# Side-chain changes in a minibinder against a Streptomyces DUF4326 protein

The target was a DUF4326 domain-containing protein from Streptomyces, possibly a single domain of it.

Target sequence: MTTIVINLKGRIHEYGPTLEHAPEGLVYVGRTMTGVRAGGWSLPKHPLANPYTLREYGTPEAAVAAYCRYLLDRPDLLDQAAALNGKTLACWCSPNPCHAWAIAWYANDPSRDGLAEYAETLEWAAGRVEQTLFAKLT

The binder was a helical miniprotein of 66 residues.

Starting sequence: SVRRLIEEFERMVREGASVEAFLRLFKEARKELARAKERGDKRAEFRLHELLLDIMIQIEYIIQNQ

Predicted complex (target, then binder):
């Protein structure tokens, strides 16, 4: 079973503000969404929510790499990520890189070395952003 | 070799290979990168990093478009 990622933007009518109408196997993996600024959503923080901000790291690639390194220091969270195998991970960033990419990577092939290699590739890519190489990969 | 891995990636994209197949190719390319580093082959290292990123992007594309 392949773990996939979707973006919840524009889906509040389809899924309901608490995901009460979402398909079975959809898991929100983001930060708390409540209050006036949440656009009507009412979603609790997931334990795998990304504790880092783009402001701290400058690029999505660097932020996702930092998230990977955070997971590698948290075997309890890695176990939770592996348990999401075959689920649909819901976040806000697709098609842009976000922490859900790292979760799906690990869920699709649970390997600490594999996640470390994924992080290294992101770190290499982040180091190349100022040279326009990254912009040509899609 | 680096060329063989690149050709395999391109074939796998054309044929619509699975996430699982691309994950296997990623691991193979990581092993080749280690070998290139051991021999000091900087051109191969660079080409392999580009390939690894391309594989990663392909996997992320597939998981977002299922």
């Amino acid at each position: 079973m392949t773990t996939i990622v979707i973006n919840l933007k524009g889906r509040i009518h389809e899924y309901g503000p608490t995901l009460e109408h979402a398909p079975e196997g959809l898991v929100y993996v983001g930060r708390t969404m409540t209050g006036v600024r949440a656009g009507g959503w009412s979603l609790p923080k997931h334990p795998l929510a990304n504790p880092y901000t783009l402001r701290e790291y400058g690029t999505p690639e660097a932020a996702v790499a930092a998230y990977c390194r955070y997971l590698l220091d948290r075997p309890d969270l890695l176990d939770q990520a592996a348990a999401l195998n075959g689920k649909t991970l819901a976040c806000w960033c697709s098609p842009n890189p976000c922490h859900a990419w790292a979760i799906a990577w690990y869920a699709n092939d649970p390997s600490r070395d594999g996640l470390a290699e994924y992080a290294e590739t992101l770190e290499w890519a982040a180091g190349r952003v100022e040279q326009t190489l990254f912009a040509k990969l899609t | 070799s680096v060329r063989r891995l690149i050709e395999e990636f391109e074939r796998m994209v054309r044929e619509g290979a699975s996430v699982e197949a691309f994950l296997r190719l990623f691991k193979e390319a990581r092993k080749e990168l280690a070998r290139a580093k051991e021999r000091g082959d900087k051109r191969a290292e660079f080409r392999l990093h580009e390939l690894l990123l391309d594989i990663m992007i392909q996997i992320e594309y597939i998981i977002q478009n299922q």

The target's site was mostly helical, with aromatic residues (Trp101, Trp105, Tyr118, Trp124) alongside acidic ones (Asp109, Glu117, Glu120), and extended to a strand at Ile4 and Val5. The binder met it with its second and third helices.

All structures here were computed, and every effect on binding was judged from those models rather than measured. Each variant was built on the baseline, the best design up to that point, and compared with it. Changed residues always belong to the binder, and the partners they touch to the target.

## Variant 1: position 57

Isoleucine 57 to tyrosine replaced a helix 3 residue that rested against the target's Leu137. The variant was predicted to gain affinity and became the baseline. Tyr57 hydrogen-bonded to Glu61 and lay against Trp101, probably benefiting from a ring for packing and a hydroxyl for the carboxylate.

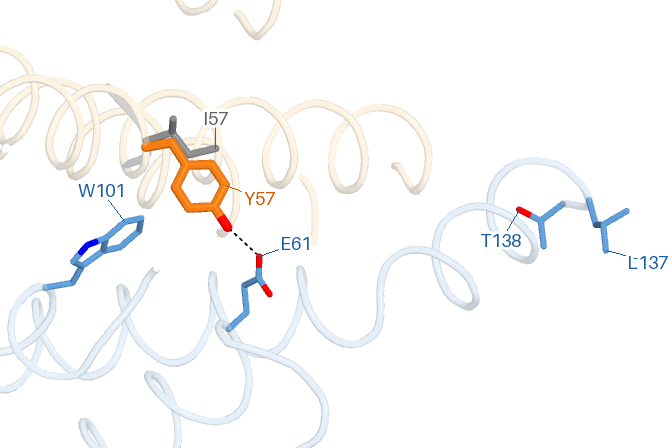
Isoleucine 57 to tyrosine near Glu61, Trp101 and Leu137, with the old side chain gray, the new one orange and target residues blue. These views use one predicted model apiece and draw its polar contacts as dashes; a bond that most other predictions lack is treated as absent in the text.

## Variant 2: positions 53, 63 and 64

Helix 3 took three changes: leucine 53 to isoleucine, isoleucine 63 to histidine and glutamine 64 to asparagine. Leu53 had touched Thr121 and Ala125, Ile63 the strand at Ile4 and Val5, and Gln64 both Ser94 and Trp101. In the prediction, this left the binder holding far less tightly.

His63 lost the backbone hydrogen bond to Val5, Asn64 kept Ser94 but not Trp101, and Ile53 met Trp124, Ala125 and Arg128. A loosened helix end may have contributed, though no single change could be blamed.

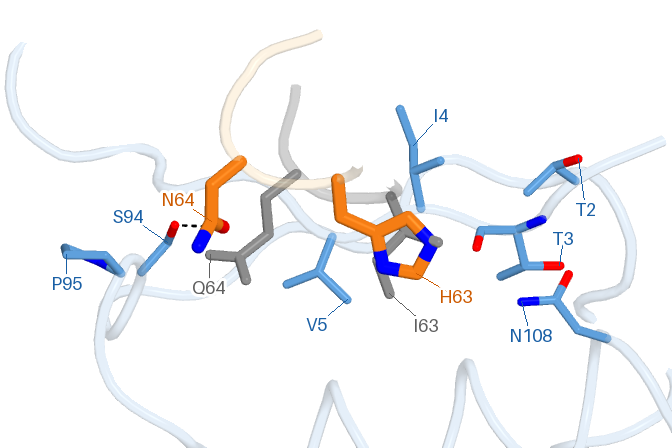
Isoleucine 63 to histidine and glutamine 64 to asparagine, near the target's Ile4, Val5 and Ser94.

## Variant 3: position 60

Glutamate 60 to tryptophan enlarged a helix 3 residue that touched Trp101 and hydrogen-bonded to Tyr118. The change left the predicted interaction about as strong as before, and was not kept. Trp60 preserved both contacts and added Pro97 and Leu122, so there seemed to be room for bulk but little reward for it.

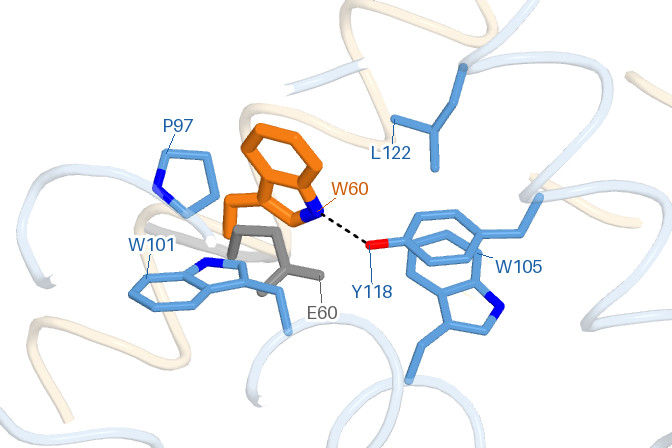
Glutamate 60 to tryptophan among the target's Pro97, Trp101, Tyr118 and Leu122.

## Variant 4: positions 26, 30 and 46

Phenylalanine 26 to glutamate and arginine 30 to methionine in helix 2 came with phenylalanine 46 to isoleucine in helix 3. Phe26 had lain against Trp105 and Glu117, Arg30 had paired with Glu120, and Phe46 had touched Trp124, Thr132 and Ala135. The computation placed this variant far below the baseline.

The binder shifted: Glu26 hydrogen-bonded to Trp105, Met30 met Trp105, Glu117 and Tyr118, and Ile46 only grazed Trp124. Adding a negative charge and removing a positive one probably suited this acidic patch poorly.

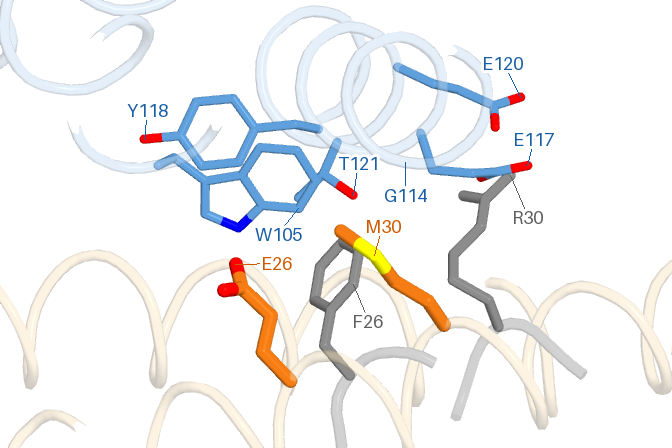
Arginine 30 to methionine and phenylalanine 26 to glutamate, near the target's Trp105, Glu117 and Glu120.

## Variant 5: positions 20, 26 and 60

This variant combined glutamate 20 to arginine, phenylalanine 26 to leucine and glutamate 60 to arginine. Glu20, in helix 2, had brushed Thr2, Phe26 had touched Trp105 and Glu117, and Glu60 had bonded to Tyr118. The binder ended up with far worse predicted binding.

Arg20 found no lasting partner, Leu26 kept only Trp105, and Arg60 lay on Pro97 and Trp101 without the Tyr118 bond. The salt bridge to Glu120 and the backbone bond to Val5 also disappeared, suggesting a widespread disturbance.

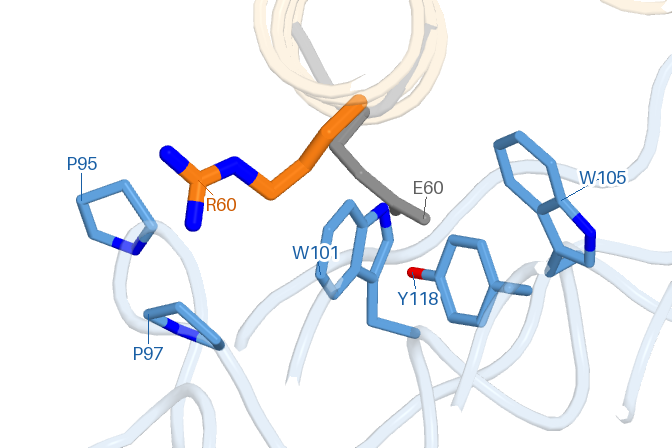
Glutamate 60 to arginine near the target's Pro97, Trp101 and Tyr118.

## Variant 6: position 26

Phenylalanine 26 to isoleucine, made alone, removed the ring beside Trp105 and Glu117. The prediction was a worse binder. Ile26 reached only Trp105, and a short, branched side chain probably could not cover the surface as a flat ring had.

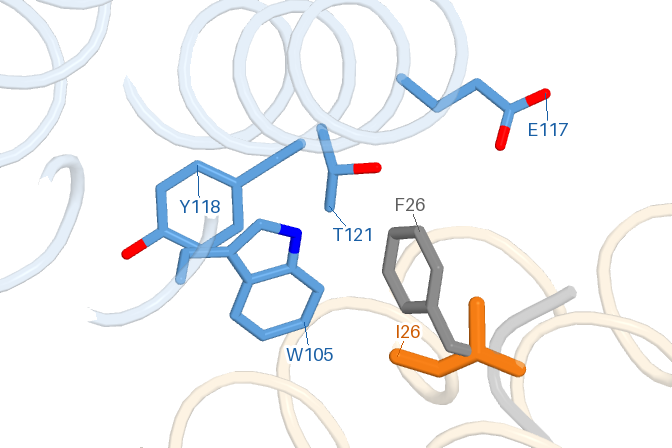
Phenylalanine 26 to isoleucine beside the target's Trp105 and Glu117.

## Variant 7: positions 23, 46 and 63

Leucine 23 to methionine in helix 2 accompanied phenylalanine 46 to leucine and isoleucine 63 to valine. Leu23 had touched Trp105, Asn108 and Asp109, Phe46 the surface around Trp124, and Ile63 the strand. The variant roughly kept its predicted affinity and was not carried forward.

Met23 and Val63 retained their predecessors' partners, including the Val5 backbone bond, and Leu46 still reached Trp124. These positions apparently tolerated similar hydrophobic residues.

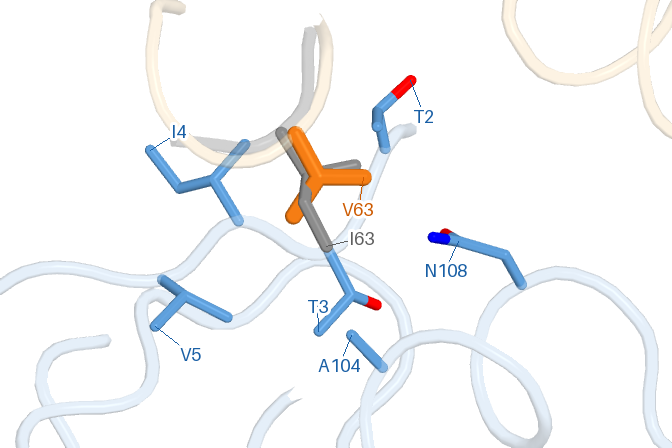
Isoleucine 63 to valine beside the target's Ile4 and Val5.

## Variant 8: position 56

Methionine 56 to valine shortened a helix 3 residue set among Trp105, Tyr118, Thr121 and Leu122. This left the binder with tighter predicted binding, and Val56 joined Tyr57 in the baseline.

Valine kept all those partners but Leu122, while the binder's Gln64 gained Pro95. A compact, less flexible side chain may have let the helix seat better, though the contacts alone did not settle it.

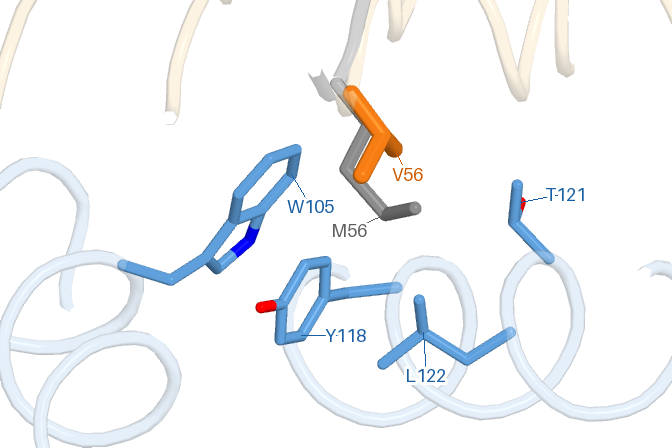
Methionine 56 to valine among the target's Trp105, Tyr118, Thr121 and Leu122.

## Variant 9: positions 53, 56 and 63

The changes were leucine 53 to valine, valine 56 to tyrosine and isoleucine 63 to phenylalanine. Leu53 had touched Thr121, Trp124 and Ala125; Val56 had touched Trp105, Tyr118 and Thr121; and Ile63 had met Val5 and Trp101. Together they greatly weakened the modelled interaction.

Val53 kept only Trp124, Tyr56 lay on Tyr118 and Leu122, and Phe63 touched Ala104 with the Val5 bond intact. Two added rings and a shorter residue 53 may have spoiled the fit of this helix face.

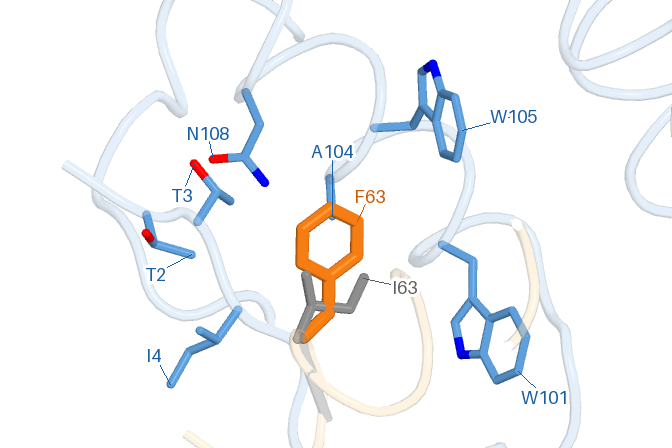
Isoleucine 63 to phenylalanine near the target's Ile4, Trp101 and Ala104.

## Variant 10: positions 20, 27 and 53

Glutamate 20 to lysine and lysine 27 to leucine, both in helix 2, joined leucine 53 to threonine. Glu20 had grazed Thr2, Lys27 had formed a salt bridge with Asp109, and Leu53 had touched Thr121, Trp124 and Ala125. The prediction put the variant far below the baseline.

The binder could not be placed reliably, so no new contacts could be read. Removing a salt bridge and a hydrophobic contact together was a plausible cause.

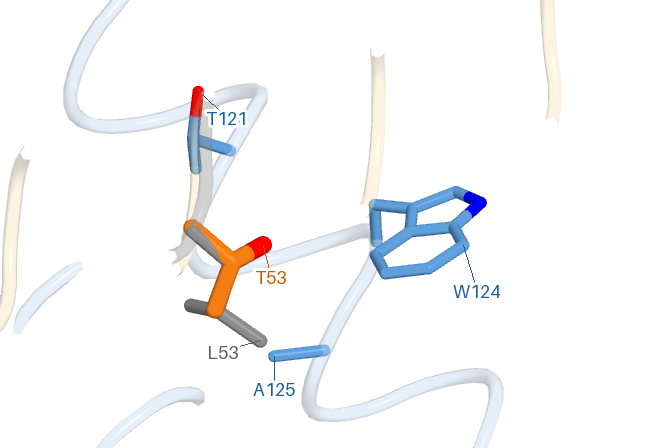
Leucine 53 to threonine, laid onto the baseline's pose, near the target's Thr121, Trp124 and Ala125.

## Variant 11: position 49

Histidine 49 to lysine altered a helix 3 residue lying against Trp124. The binder was expected to bind about as well as before, and histidine stayed. Lys49 also lay on Trp124, its methylene chain presumably standing in for the ring.

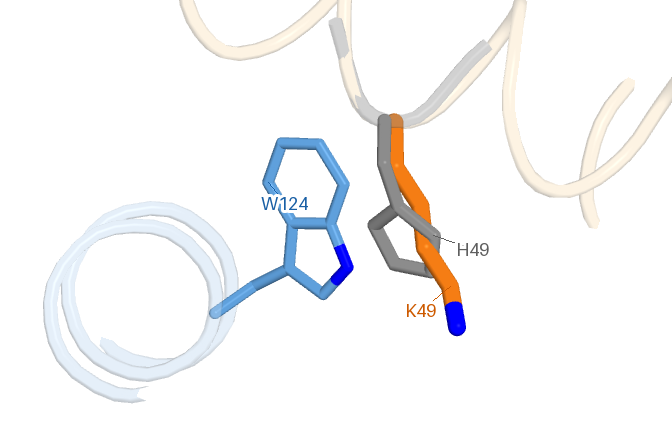
Histidine 49 to lysine beside the target's Trp124.

## Variant 12: position 26

Phenylalanine 26 to glutamate, this time alone, replaced the ring against Trp105 and Glu117. The computed verdict was a far worse binder.

Glu26 still touched Trp105 but sat close to the like charge of Glu117, and the binder's Arg30 lost its salt bridge with Glu120. Repulsion probably compounded the loss of the ring, and this change could have accounted for much of variant 4's decline.

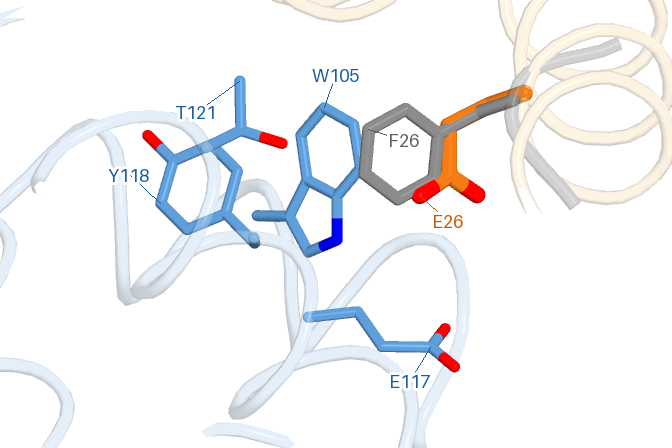
Phenylalanine 26 to glutamate beside the target's Trp105 and Glu117.

## Variant 13: positions 49, 56 and 57

Histidine 49 to phenylalanine, valine 56 to arginine and tyrosine 57 to phenylalanine came together. His49 had touched Trp124, Val56 had sat among Trp105, Tyr118 and Thr121, and Tyr57 had bonded to Glu61. The variant lost a great deal of predicted affinity.

Its position on the target was too uncertain to interpret. A long, charged arginine may have fitted poorly among the aromatics, and Phe57 lacked the hydroxyl for Glu61.

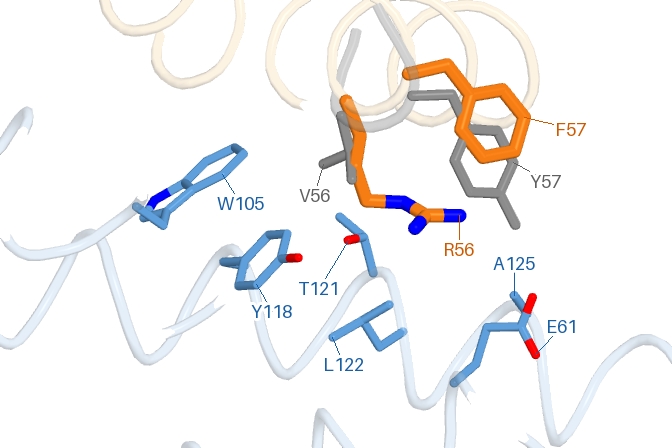
Valine 56 to arginine and tyrosine 57 to phenylalanine, with the target's Glu61, Trp105 and Tyr118.

## Variant 14: positions 26, 50 and 52

Phenylalanine 26 to histidine accompanied glutamate 50 to tryptophan and leucine 52 to glutamine, the latter two in helix 3. Phe26 had touched Trp105 and Glu117, while Glu50 had skimmed Trp124 and Arg128, and Leu52 had grazed Thr121. As modelled, these left the binder holding far less tightly.

His26 kept both partners and bonded to Thr121, Trp50 lay on Trp124, and Gln52 stayed marginal. The contacts did not explain so large a drop, though greater polarity at 26 or 52 may have mattered.

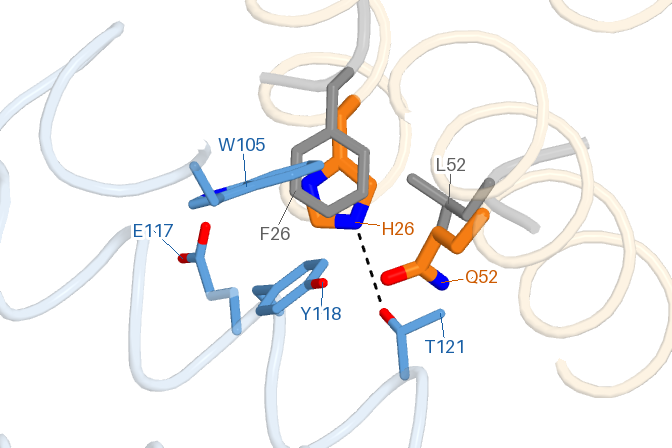
Phenylalanine 26 to histidine and leucine 52 to glutamine, near the target's Trp105, Glu117 and Thr121.

## Variant 15: positions 23, 64 and 66

This variant carried leucine 23 to glycine, glutamine 64 to arginine and, at the binder's C terminus, glutamine 66 to isoleucine. Leu23 had touched Trp105, Asn108 and Asp109; Gln64 had met Ser94, Pro95 and Trp101; and Gln66 had rested on Ile4. The combination weakened the predicted interaction.

Gly23 made no stable contact, Arg64 traded the Ser94 hydrogen bond for one to the Pro95 backbone, and Ile66 stayed on Ile4. Glycine was a likely contributor, since it offers no side chain and tends to destabilize helices.

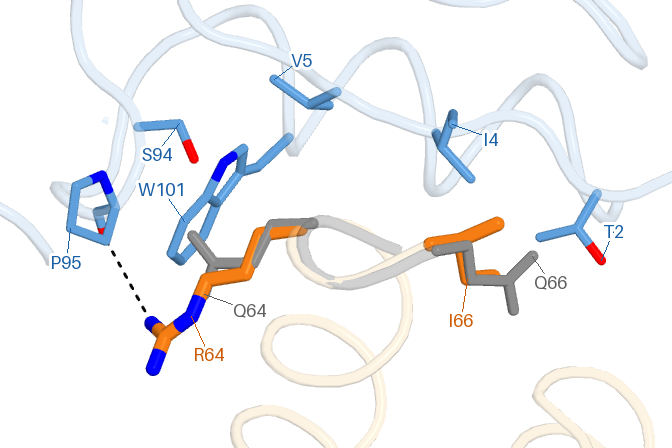
Glutamine 64 to arginine and glutamine 66 to isoleucine, near the target's Ile4, Ser94 and Pro95.

## Variant 16: position 26

Phenylalanine 26 to arginine put a positive charge where the ring had met Trp105 and Glu117. The calculation placed it below the baseline.

Arg26 touched Trp105, paired with Glu117 and bonded to the Gly114 backbone, but the binder's Val19, Leu23 and Lys27 lost Thr2, Asn108 and Asp109, respectively. Accommodating arginine apparently came at a cost along helix 2.

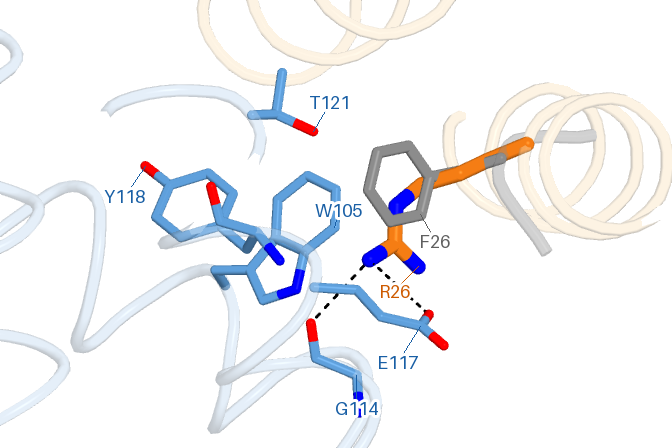
Phenylalanine 26 to arginine near the target's Trp105, Gly114 and Glu117.

## Variant 17: position 50

Glutamate 50 to phenylalanine replaced a residue that scarcely reached Trp124 and Arg128. Predicted binding ended up about the same, and glutamate stayed. Phe50 lay against both, but the binder's Leu53 lost Trp124, so one contact may simply have replaced another.

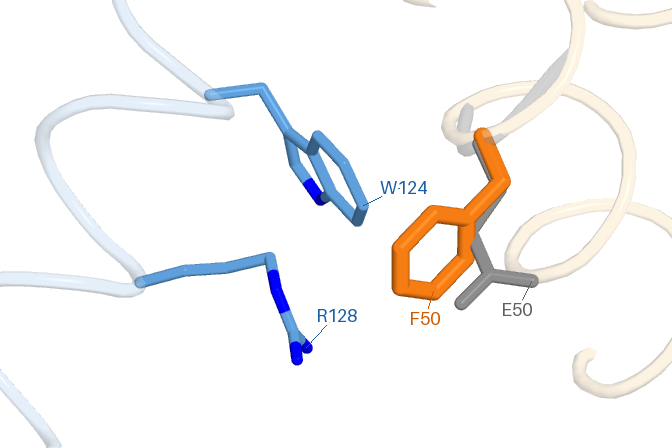
Glutamate 50 to phenylalanine beside the target's Trp124 and Arg128.

## Variant 18: position 60

Glutamate 60 to aspartate shortened the acid that touched Trp101 and bonded to Tyr118. This was computed to be a roughly neutral change and was not kept. Asp60 made both contacts, suggesting that the hydrogen bond tolerated a shorter reach.

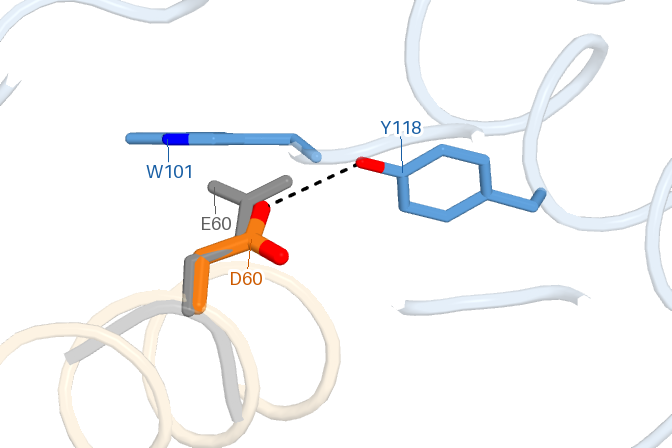
Glutamate 60 to aspartate beside the target's Trp101 and Tyr118.

## Variant 19: positions 31, 34 and 60

Lysine 31 to arginine and alanine 34 to glutamate came with glutamate 60 to histidine. The first two, in helix 2, had no lasting target partners, while Glu60 had met Trp101 and Tyr118. The variant was predicted to gain affinity, and all three changes were kept.

His60 preserved the Tyr118 hydrogen bond and packed against both rings. Nearby, the binder's Ile63 gained Ile4 and Ala104, and its Gln64 bonded to Trp101. Arg31 and Glu34 still had no steady partners, which pointed toward histidine, although its effect was not isolated.

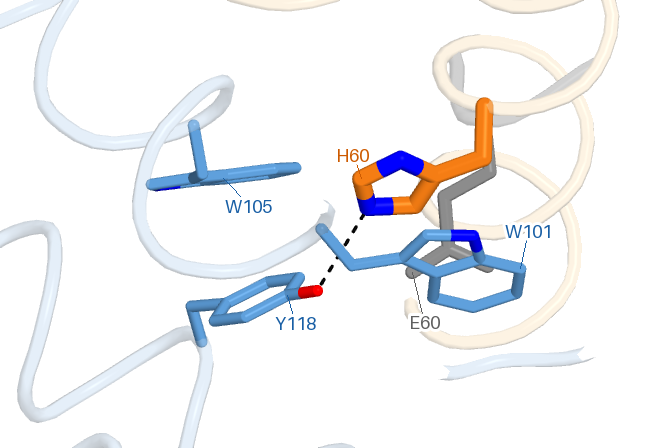
Glutamate 60 to histidine among the target's Trp101, Trp105 and Tyr118.

## The final design

Variant 19 was the best overall, with far better predicted binding than the start and a confidently modelled interface. It carried Arg31, Glu34, Val56, Tyr57 and His60.

Final sequence: SVRRLIEEFERMVREGASVEAFLRLFKEARRELERAKERGDKRAEFRLHELLLDIVYQIHYIIQNQ

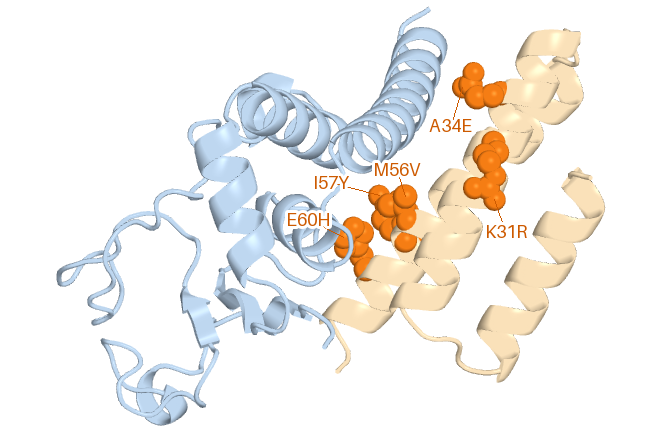
The final complex, with the target pale blue, the binder pale orange and side chains that differ from the start as orange spheres.

## What this target wants from a binder

On binder helix 2, the predictions favored phenylalanine at 26 against the target's Trp105: isoleucine, arginine and especially glutamate each fared worse alone. The best designs also kept a hydrophobic residue at 23, and positive charges at 27 and 30 facing the target's Asp109, Glu117 and Glu120.

On helix 3, they favored compact valine at 56 and tyrosine at 57, within reach of the target's Glu61. Position 60 accepted varied side chains that hydrogen-bonded to Tyr118, with histidine in the best design. Leucine at 53, isoleucine or valine at 63 beside the target's strand, and glutamine at 64 looked worth keeping, though they were tested only in combinations. Positions 46, 49 and 50, around the target's Trp124, were more forgiving.

The clearest thing to avoid was a negative charge at 26. With less certainty, the predictions also disfavored glycine at 23, beta-branched residues at 53, tyrosine or arginine at 56, arginine at 60 and rings at 63.